Nanobody mutations against a DUF6702 family protein

The site on this DUF6702 family protein, from an unclassified Psychrosphaera, is mostly β-strand, with oily and aromatic side chains lying beside charged and polar ones. A binder must cover the oily groups without leaving the polar ones cut off from both water and a partner. All structures and binding effects here are computed and would need confirming by experiment.

Target sequence, possibly one domain of the protein: MTYRWFTLIPFLIVLLMSNSAAAHKLKSAFSIVLFNERTGFLEVMHRYSLHDAEEAAQELFKGKSDIIDDPKTQQKFADYIMSNFQIRDENKQPIPLNFVGSQNDAGYFWIYQDYKLTRQYKWIEIKQLALTELWREQMNAVNVENSGQTSTVTFSAGDNWQRVITQVNSKLN

Starting nanobody: QVQLQESGGGLVQAGGSLRLSCAASGSTDGIVVMGWYRQAPGKQREFVAISFGGLTRYAGSVKGRFTISRDNAKNTVYLQMNSLEPEDTAVYYCNVLKGSEDYWGQGTQVTVSA

This is the structural model for those sequences.
């Protein structure tokens, strides 16, 4: 009598499908590029999960690397990130970012860079492919903040330079 | 060496405000990054706020309620905490970065009662 109603197995199928949809949060990184009008600096911050940074350091620098407690490993990882994060101007000339420092705490590895701006840019081009040679699923998000506006570009394995308009949008109003 | 002195913690009722201060002294040339972290009993230390040049970043749980600011002439960072909730109860730690070296304060207790 109640037996035929249990053919409503579609409810269980929906639950299984919901579980399948939740699988894609691994291997990401976040960066911000700020045009700081008040100081005249381009300011850059990178954030990696400490777990991913530790795993990456072991893959990149052989399995003896300790990103948590070894300053040499921390510097190697920062150097690797900086060599794989590039900004260039309208003429495809590098914008040479300077290392400010790095830190690892509260579950993250942070890298800080800056550059003293000498002019305004109509656009910049960014390439951020760090760790995409290790992990095909790596996704790097970069927010560019300029004059109160934010543009986001994302990078996966095989991506190339992406252009971000940086001319002040207040002039268009 | 950099020494950090935190102040401004205490007991406050929910909905109230506190202002934390952290003054850096000693070899303070080259401090560019300053921040606040917190640790509740039985939990891992968590990020609260960072100040790096013109960049400010907040944990999602405090965004819109907390404001980080700094006075570079005094080498002091502040955390203005408004609309405090019992979940904000923790020891709050000041952090500064000089080059690749982290410096930490001893922490200041913040307790938010219902």
């Amino acid at each position: 009598m109640t037996y035929r109603w249990f053919t409503l197995i579609p409810f269980l199928i929906v639950l299984l499908m919901s579980n399948s949809a939740a699988a894609h949060k691994l291997k990401s990184a976040f960066s911000i590029v700020l045009f700081n009008e008040r100081t005249g600096f381009l300011e850059v911050m990178h954030r990696y999960s400490l777990h991913d940074a530790e795993e990456a350091a072991q893959e990149l620098f052989k399995g003896k690397s300790d990103i948590i407690d070894d300053p040499k490993t921390q510097q190697k990882f920062a150097d690797y990130i900086m060599s794989n994060f590039q900004i260039r101007d309208e003429n495809k000339q590098p914008i040479p970012l300077n290392f400010v420092g790095s830190q690892n705490d509260a579950g993250y590895f942070w890298i800080y860079q800056d550059y003293k701006l000498t002019r305004q840019y109509k656009w910049i081009e960014i390439k951020q492919l760090a760790l995409t040679e290790l992990w095909r699923e790596q996704m790097n998000a970069v927010n560019v903040e300029n004059s109160g506006q934010t543009s986001t570009v994302t990078f996966s394995a095989g991506d190339n330079w992406q252009r971000v308009i940086t001319q002040v949008n207040s002039k268009l109003n | 060496q950099v020494q950090l002195q935190e102040s401004g913690g205490g007991l406050v009722q929910a909905g109230g405000s506190l202002r934390l201060s952290c003054a850096a002294s000693g070899s303070t040339d080259g401090i560019v990054v300053m921040g606040w972290y917190r640790q509740a009993p039985g939990k891992q230390r968590e990020f609260v706020a960072i100040s790096f040049g013109g960049l400010t970043r907040y944990a999602g749980s405090v965004k819109g309620r907390f404001t980080i600011s700094r006075d570079n002439a005094k080498n002091t960072v502040y955390l203005q905490m408004n609309s405090l909730e019992p979940e904000d109860t923790a020891v709050y730690y000041c952090n500064v970065l000089k080059g690749s070296e982290d410096y930490w304060g001893q922490g200041t207790q913040v307790t938010v009662s219902a």

Numbering is sequential along each chain, and residues belong to the nanobody unless assigned to the target. Each step is compared with the parent sequence, the best design so far, which stays unchanged unless a replacement is stated.

1. Problem: In CDR2, the backbone of Gly54 hydrogen-bonds to target Glu43. What does leucine in place of Gly54 do? Solution: Computed binding goes down, and no reliable complex emerges. The loop may need glycine's flexibility or lack room for leucine.

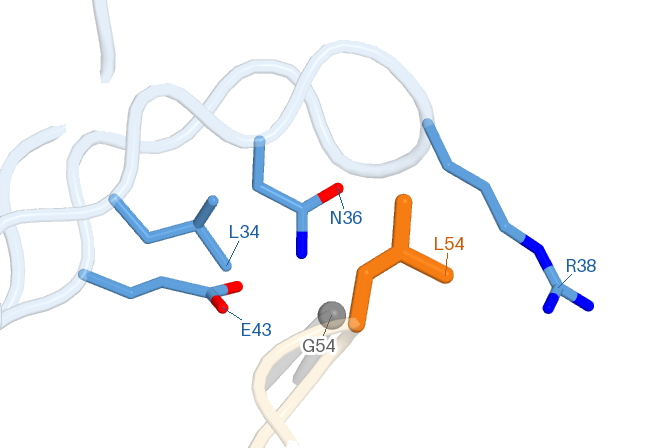
Leucine in place of Gly54 near target Asn36 and Glu43, with the old side chain gray, the new one orange and target residues blue. Throughout, dashed lines are the polar contacts of just the one model drawn; the text counts only contacts that most of the models share.

2. Problem: Gly99 in CDR3 only grazes target Val100, Gly101 and Ser102. What follows from methionine in place of Gly99? Solution: Computed binding goes down, with the placement uncertain. A long side chain may crowd the loop's approach to this strand.

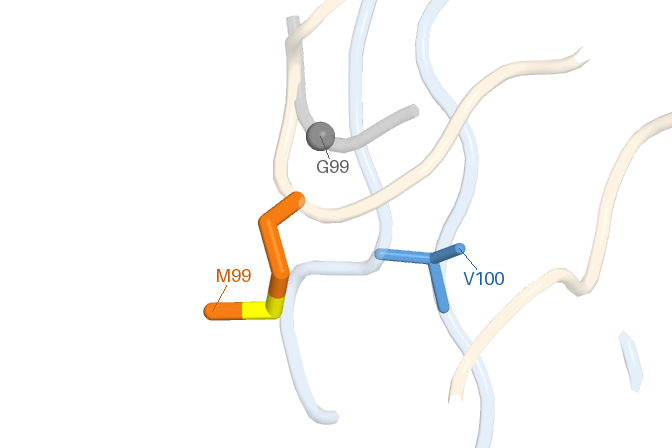
Methionine in place of Gly99, with target Val100.

3. Problem: Phe52 in CDR2 rests against target Glu43, Val100 and Tyr112, while Leu97 in CDR3 covers target Gly101 to Gln103 and Tyr112. How does the design fare with arginine in place of Phe52 and glutamate in place of Leu97? Solution: Down goes computed binding, and the model finds no convincing fit. Burying charges around the target's tyrosine is probably costly, though either mutation could be responsible.

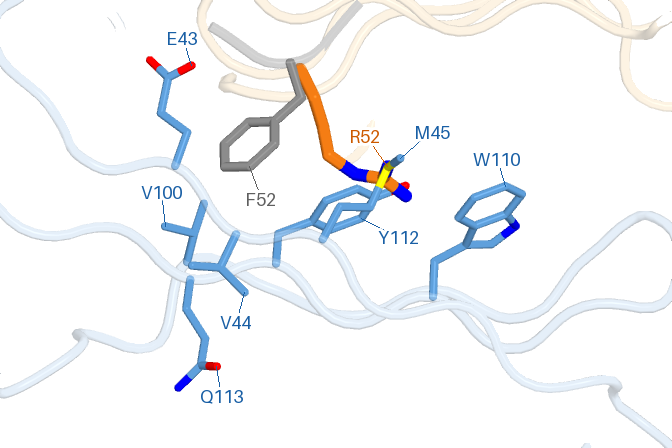
Arginine in place of Phe52, laid onto the parent's pose, with target Glu43, Val100 and Tyr112.

4. Problem: Asp102 in CDR3 hydrogen-bonds to target Gln103. What comes of leucine in place of Asp102? Solution: Computed binding holds about level. Leucine leans on target Gln103, which trades its hydrogen bond with Asn95 for one with Tyr37, and Ile50 reaches target Tyr112. Gains and losses seem to cancel.

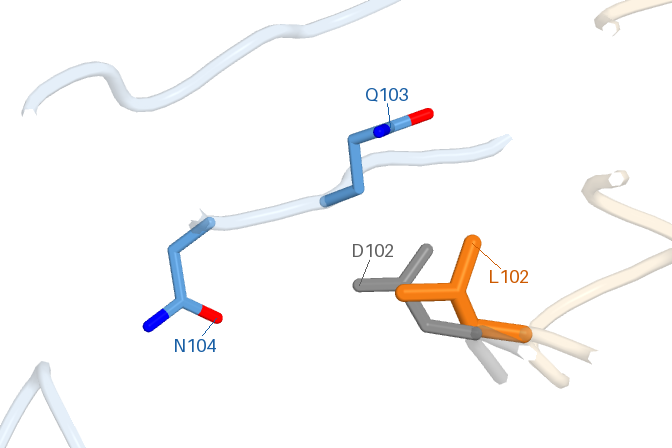
Leucine in place of Asp102, with target Gln103 and Asn104.

5. Problem: Val33 in CDR1 touches target Tyr112, as does Phe52. What happens with isoleucine in place of Val33 and serine in place of Phe52? Solution: Computed binding goes down, leaving no trustworthy arrangement. Serine likely leaves a gap where the ring lay, although isoleucine may also crowd the tyrosine.

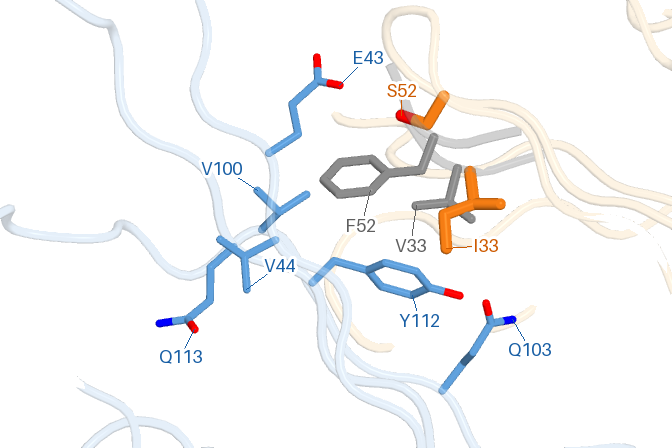
Serine in place of Phe52 and isoleucine in place of Val33, laid onto the parent's pose, with target Val100 and Tyr112.

6. Problem: Val32 in CDR1 contacts target Val100, and Asp102 bonds to target Gln103. What about arginine in place of Val32 and glutamine in place of Asp102? Solution: Computed binding goes up sharply, and this becomes the parent sequence. Arg32 keeps the valine contact, reaches target Phe41 and forms salt bridges with target Glu43 and Asp114. Gln102 only brushes target Gln103, while the backbone of Gly99 bonds to that of target Val100. Charge pairing is a plausible cause, but neither mutation is tested alone.

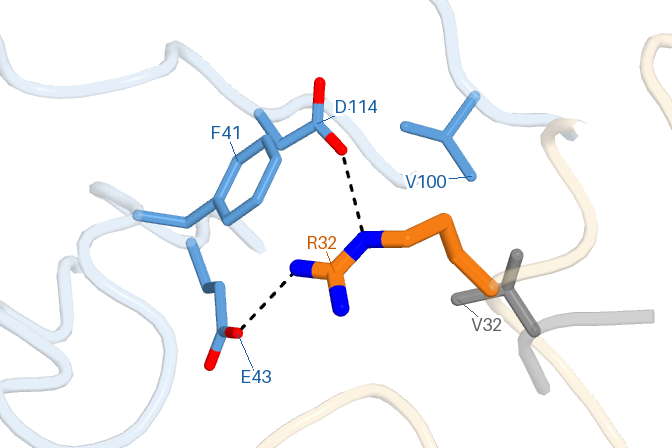
Arginine in place of Val32, with target Phe41, Glu43, Val100 and Asp114.

7. Problem: Arg57 in CDR2 lies against target Met45 and Trp110, hydrogen-bonds to target Gln103 and Tyr112, and pairs with target Asp105. Ser100 in CDR3 bonds to target Gln75. What results from phenylalanine in place of Arg57 and isoleucine in place of Ser100? Solution: Computed binding goes up, and both mutations enter the parent sequence. Phe57 covers target Ile32, Met45 and Trp110, Ile100 meets target Phe99, and Phe47 and Ile50 settle against target Trp110. Burying oily surface apparently outweighs the lost polar bonds.

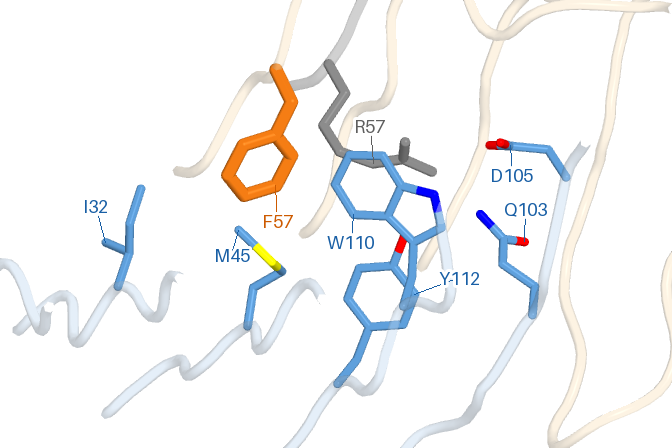
Phenylalanine in place of Arg57, with target Ile32, Met45, Asp105 and Trp110.

8. Problem: Ile50 in CDR2 touches target Trp110, and Phe52 spans target Glu43, Val100 and Tyr112. What is the effect of proline in place of Ile50 and valine in place of Phe52? Solution: Computed binding goes down steeply, with no dependable complex. Proline could distort the nanobody's strand, and valine may be too short to replace a ring.

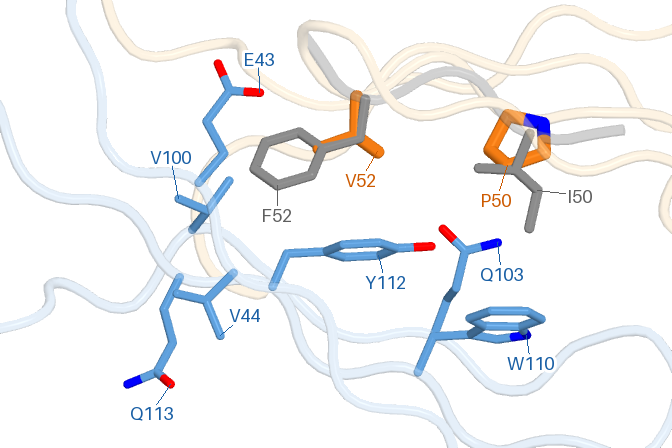
Valine in place of Phe52 and proline in place of Ile50, with target Val100, Trp110 and Tyr112.

9. Problem: Gly53 in CDR2 skims target Asn36 and Glu43, and Asn95 in CDR3 skims target Gln103. What do leucine in place of Gly53 and aspartate in place of Asn95 bring? Solution: Computed binding goes a long way down. Leu53 meets target Glu43 and Asp95 has no stable partner, while Phe47 leaves target Trp110 and Ile100 leaves target Phe99. Added bulk or an unpaired charge may shift the nanobody off these aromatics.

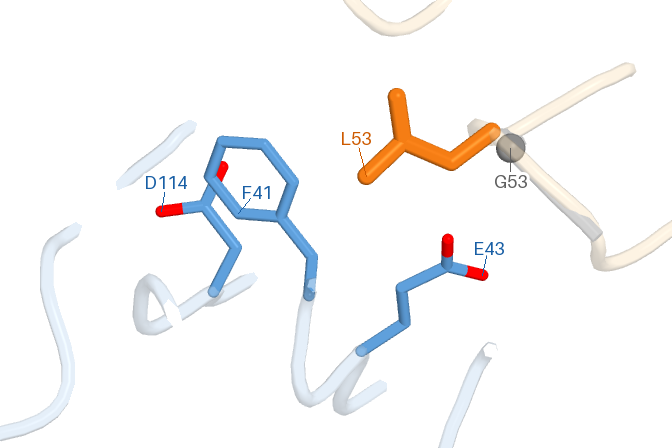
Leucine in place of Gly53, with target Phe41, Glu43 and Asp114.

10. Problem: Gly54 bonds through its backbone to target Glu43, and neighbouring Leu55 sits on target Ile32 and Leu34. What changes with serine in place of Gly54 and phenylalanine in place of Leu55? Solution: Computed binding goes down heavily. Ser54 adds a hydrogen bond to target Asn36 and Phe55 extends to target Glu43 and Met45, but Phe47 and Ile50 lose target Trp110. The bulkier loop may pry the neighbouring surface away.

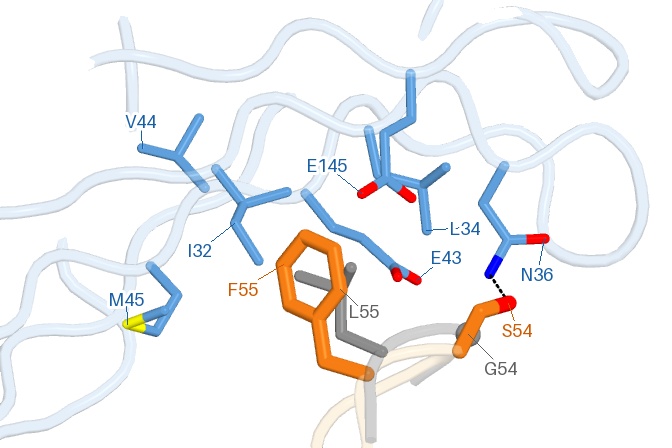
Phenylalanine in place of Leu55 and serine in place of Gly54, with target Ile32, Leu34, Asn36 and Glu43.

11. Problem: Phe52 lies across target Glu43, Val100 and Tyr112, and Asn95 is just within reach of target Gln103. How do lysine in place of Phe52 and glutamine in place of Asn95 perform? Solution: Computed binding goes far down, and the docking is uncertain. Despite the nearby acid, lysine probably cannot replace the ring's broad face, though glutamine may share the blame.

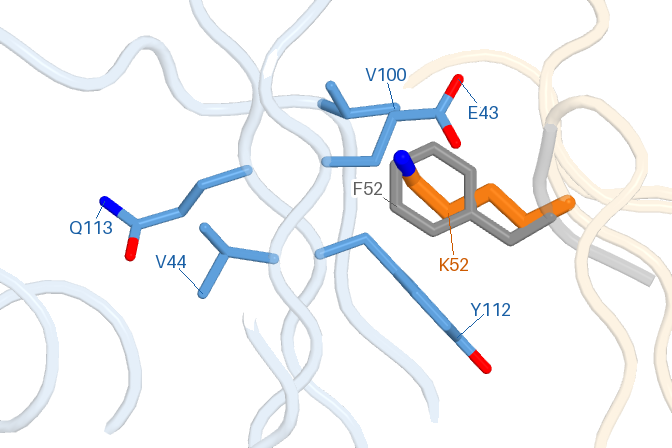
Lysine in place of Phe52, laid onto the parent's pose, with target Glu43, Val100 and Tyr112.

12. Problem: Phe52 has those same partners, and Ile100 touches target Phe99. What follows from leucine in place of Phe52 and methionine in place of Ile100? Solution: By a wide margin, computed binding goes down. Leu52 retains target Glu43 and Tyr112 but misses target Val100, while Met100 keeps target Phe99 and adds target Gln74 and Gln75. Oiliness alone may be insufficient at position 52, although methionine's share is unknown.

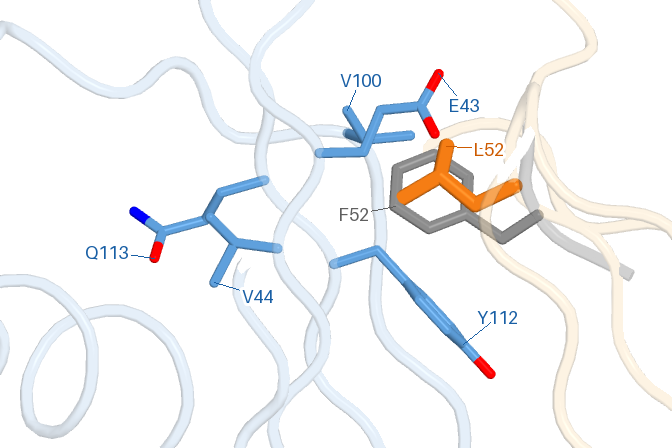
Leucine in place of Phe52, with target Glu43, Val100 and Tyr112.

13. Problem: Leu55 covers target Ile32 and Leu34, near Phe52 on target Glu43, Val100 and Tyr112. What happens with isoleucine in place of Phe52 and glycine in place of Leu55? Solution: Computed binding goes down greatly, without a credible fit. Shrinking both side chains presumably uncovers too much nonpolar surface.

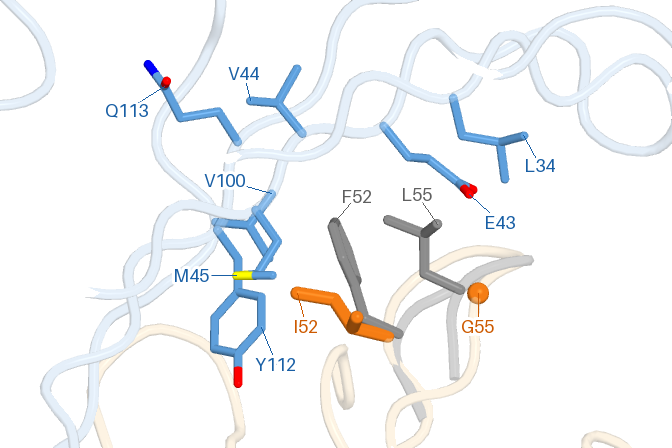
Isoleucine in place of Phe52 and glycine in place of Leu55, laid onto the parent's pose, with target Leu34, Val100 and Tyr112.

14. Problem: Leu55 contacts target Ile32 and Leu34, and Gln102 now rests on target Gln103. What comes of aspartate in place of Leu55 and asparagine in place of Gln102? Solution: Computed binding goes down sharply, and no clear complex is predicted. An acid on an oily patch beside target Glu43 is the likelier cause, though it is not isolated.

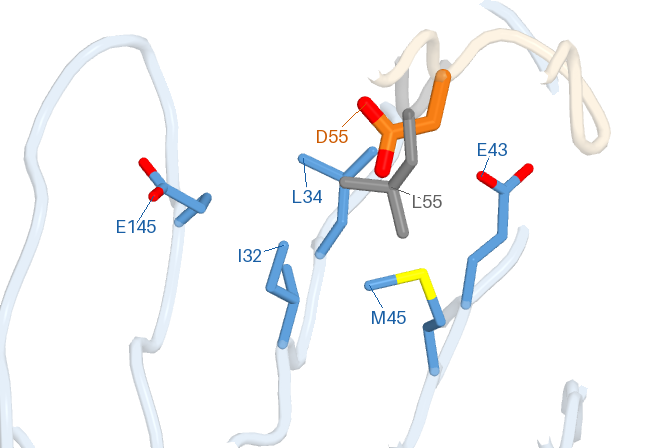
Aspartate in place of Leu55, with target Ile32, Leu34 and Glu43.

15. Problem: Ile50 presses against target Trp110. What does leucine in place of Ile50 do? Solution: Computed binding goes down. Leu50 touches target Trp110 and Tyr112, but Phe47 loses the tryptophan and Tyr37 switches its hydrogen bond from target Gln103 to Asp105. Isoleucine's branching near the backbone may better suit this cluster.

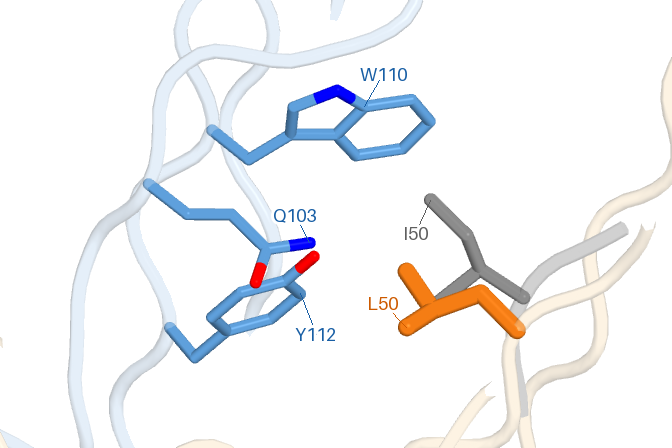
Leucine in place of Ile50, with target Gln103, Trp110 and Tyr112.

16. Problem: The backbone of Gly54 bonds to target Glu43, and Gln102 lies against target Gln103. What about serine in place of Gly54 and aspartate in place of Gln102? Solution: Computed binding goes down. Ser54 keeps the backbone bond and adds hydrogen bonds to target Asn36 and Arg38, while Asp102 and Asn95 bond to target Gln103. The contacts do not explain the loss.

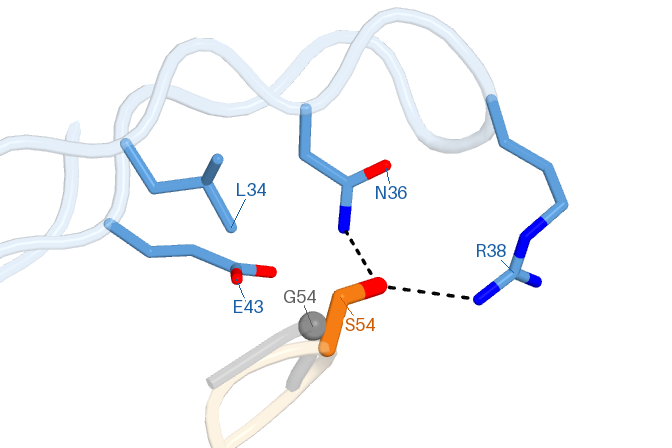
Serine in place of Gly54, with target Asn36, Arg38 and Glu43.

17. Problem: Leu55 sits over target Ile32 and Leu34. What is the effect of isoleucine in place of Leu55? Solution: Computed binding goes up, giving a new parent sequence. Ile55 keeps both partners and adds target Glu43, Val44 and Met45. Arg45 forms a salt bridge with target Asp105 and Phe52 reaches target Gln113, though Phe57 leaves target Ile32. With size unchanged, better shape fit is the likely reason.

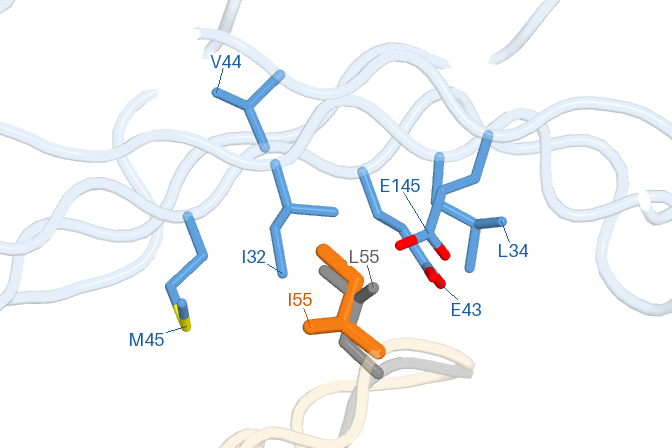
Isoleucine in place of Leu55, with target Ile32, Leu34, Glu43, Val44 and Met45.

18. Problem: Ile100 touches target Phe99. What results from serine in place of Ile100? Solution: Computed binding is essentially unchanged, so isoleucine stays. Ser100 hydrogen-bonds to the backbone of target Ser102, while Gly99 loses its own bond there. This tolerance suggests that Phe57 supplied most of the gain in step 7.

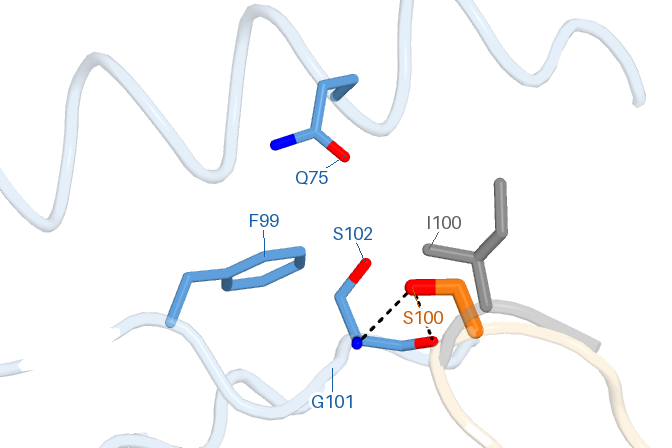
Serine in place of Ile100, with target Phe99, Gly101 and Ser102.

The best design comes from step 17 and carries Arg32, Ile55, Phe57, Ile100 and Gln102. Its computed binding is far above that of the start, and its interface is predicted with confidence.

Final nanobody: QVQLQESGGGLVQAGGSLRLSCAASGSTDGIRVMGWYRQAPGKQREFVAISFGGITFYAGSVKGRFTISRDNAKNTVYLQMNSLEPEDTAVYYCNVLKGIEQYWGQGTQVTVSA

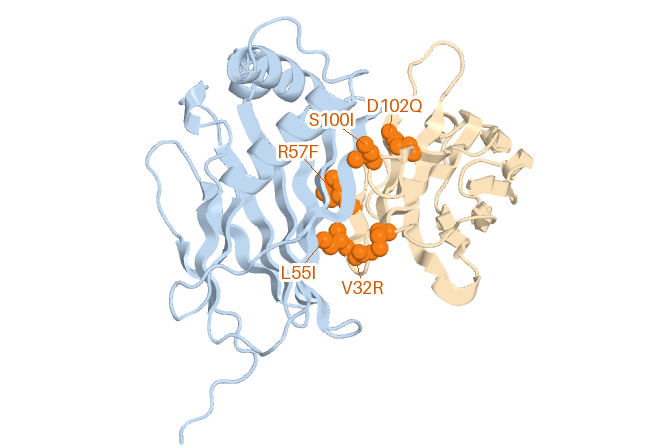
The final complex, with the target pale blue, the nanobody pale orange and side chains that differ from the start as orange spheres.

The predictions favor a closely fitted nonpolar centre built largely from CDR2. Isoleucine at 55 covers target Ile32, Leu34 and Met45, while phenylalanine at 57, Ile50 and framework Phe47 gather around target Trp110. Phe52, Val33 and Leu97 meet target Tyr112. Every variant lacking Phe52 fares worse, though each carries a second mutation.

Around this centre, the models favor positive charges facing the target's acids, with Arg32 at target Asp114 and Arg45 at target Asp105. Asn95 and Gln102 supply amide partners for target Gln103, although position 102 appears less demanding, and position 100 accepts either serine or isoleucine.

The predictions argue for keeping glycine at 53, 54 and 99, and against charges at 52, 55 or 97 and smaller side chains at 52 or 55, with much of that evidence coming from paired mutations. Extra hydrogen bonds do not guarantee better computed binding, whereas a change of shape as small as leucine versus isoleucine can move it either way.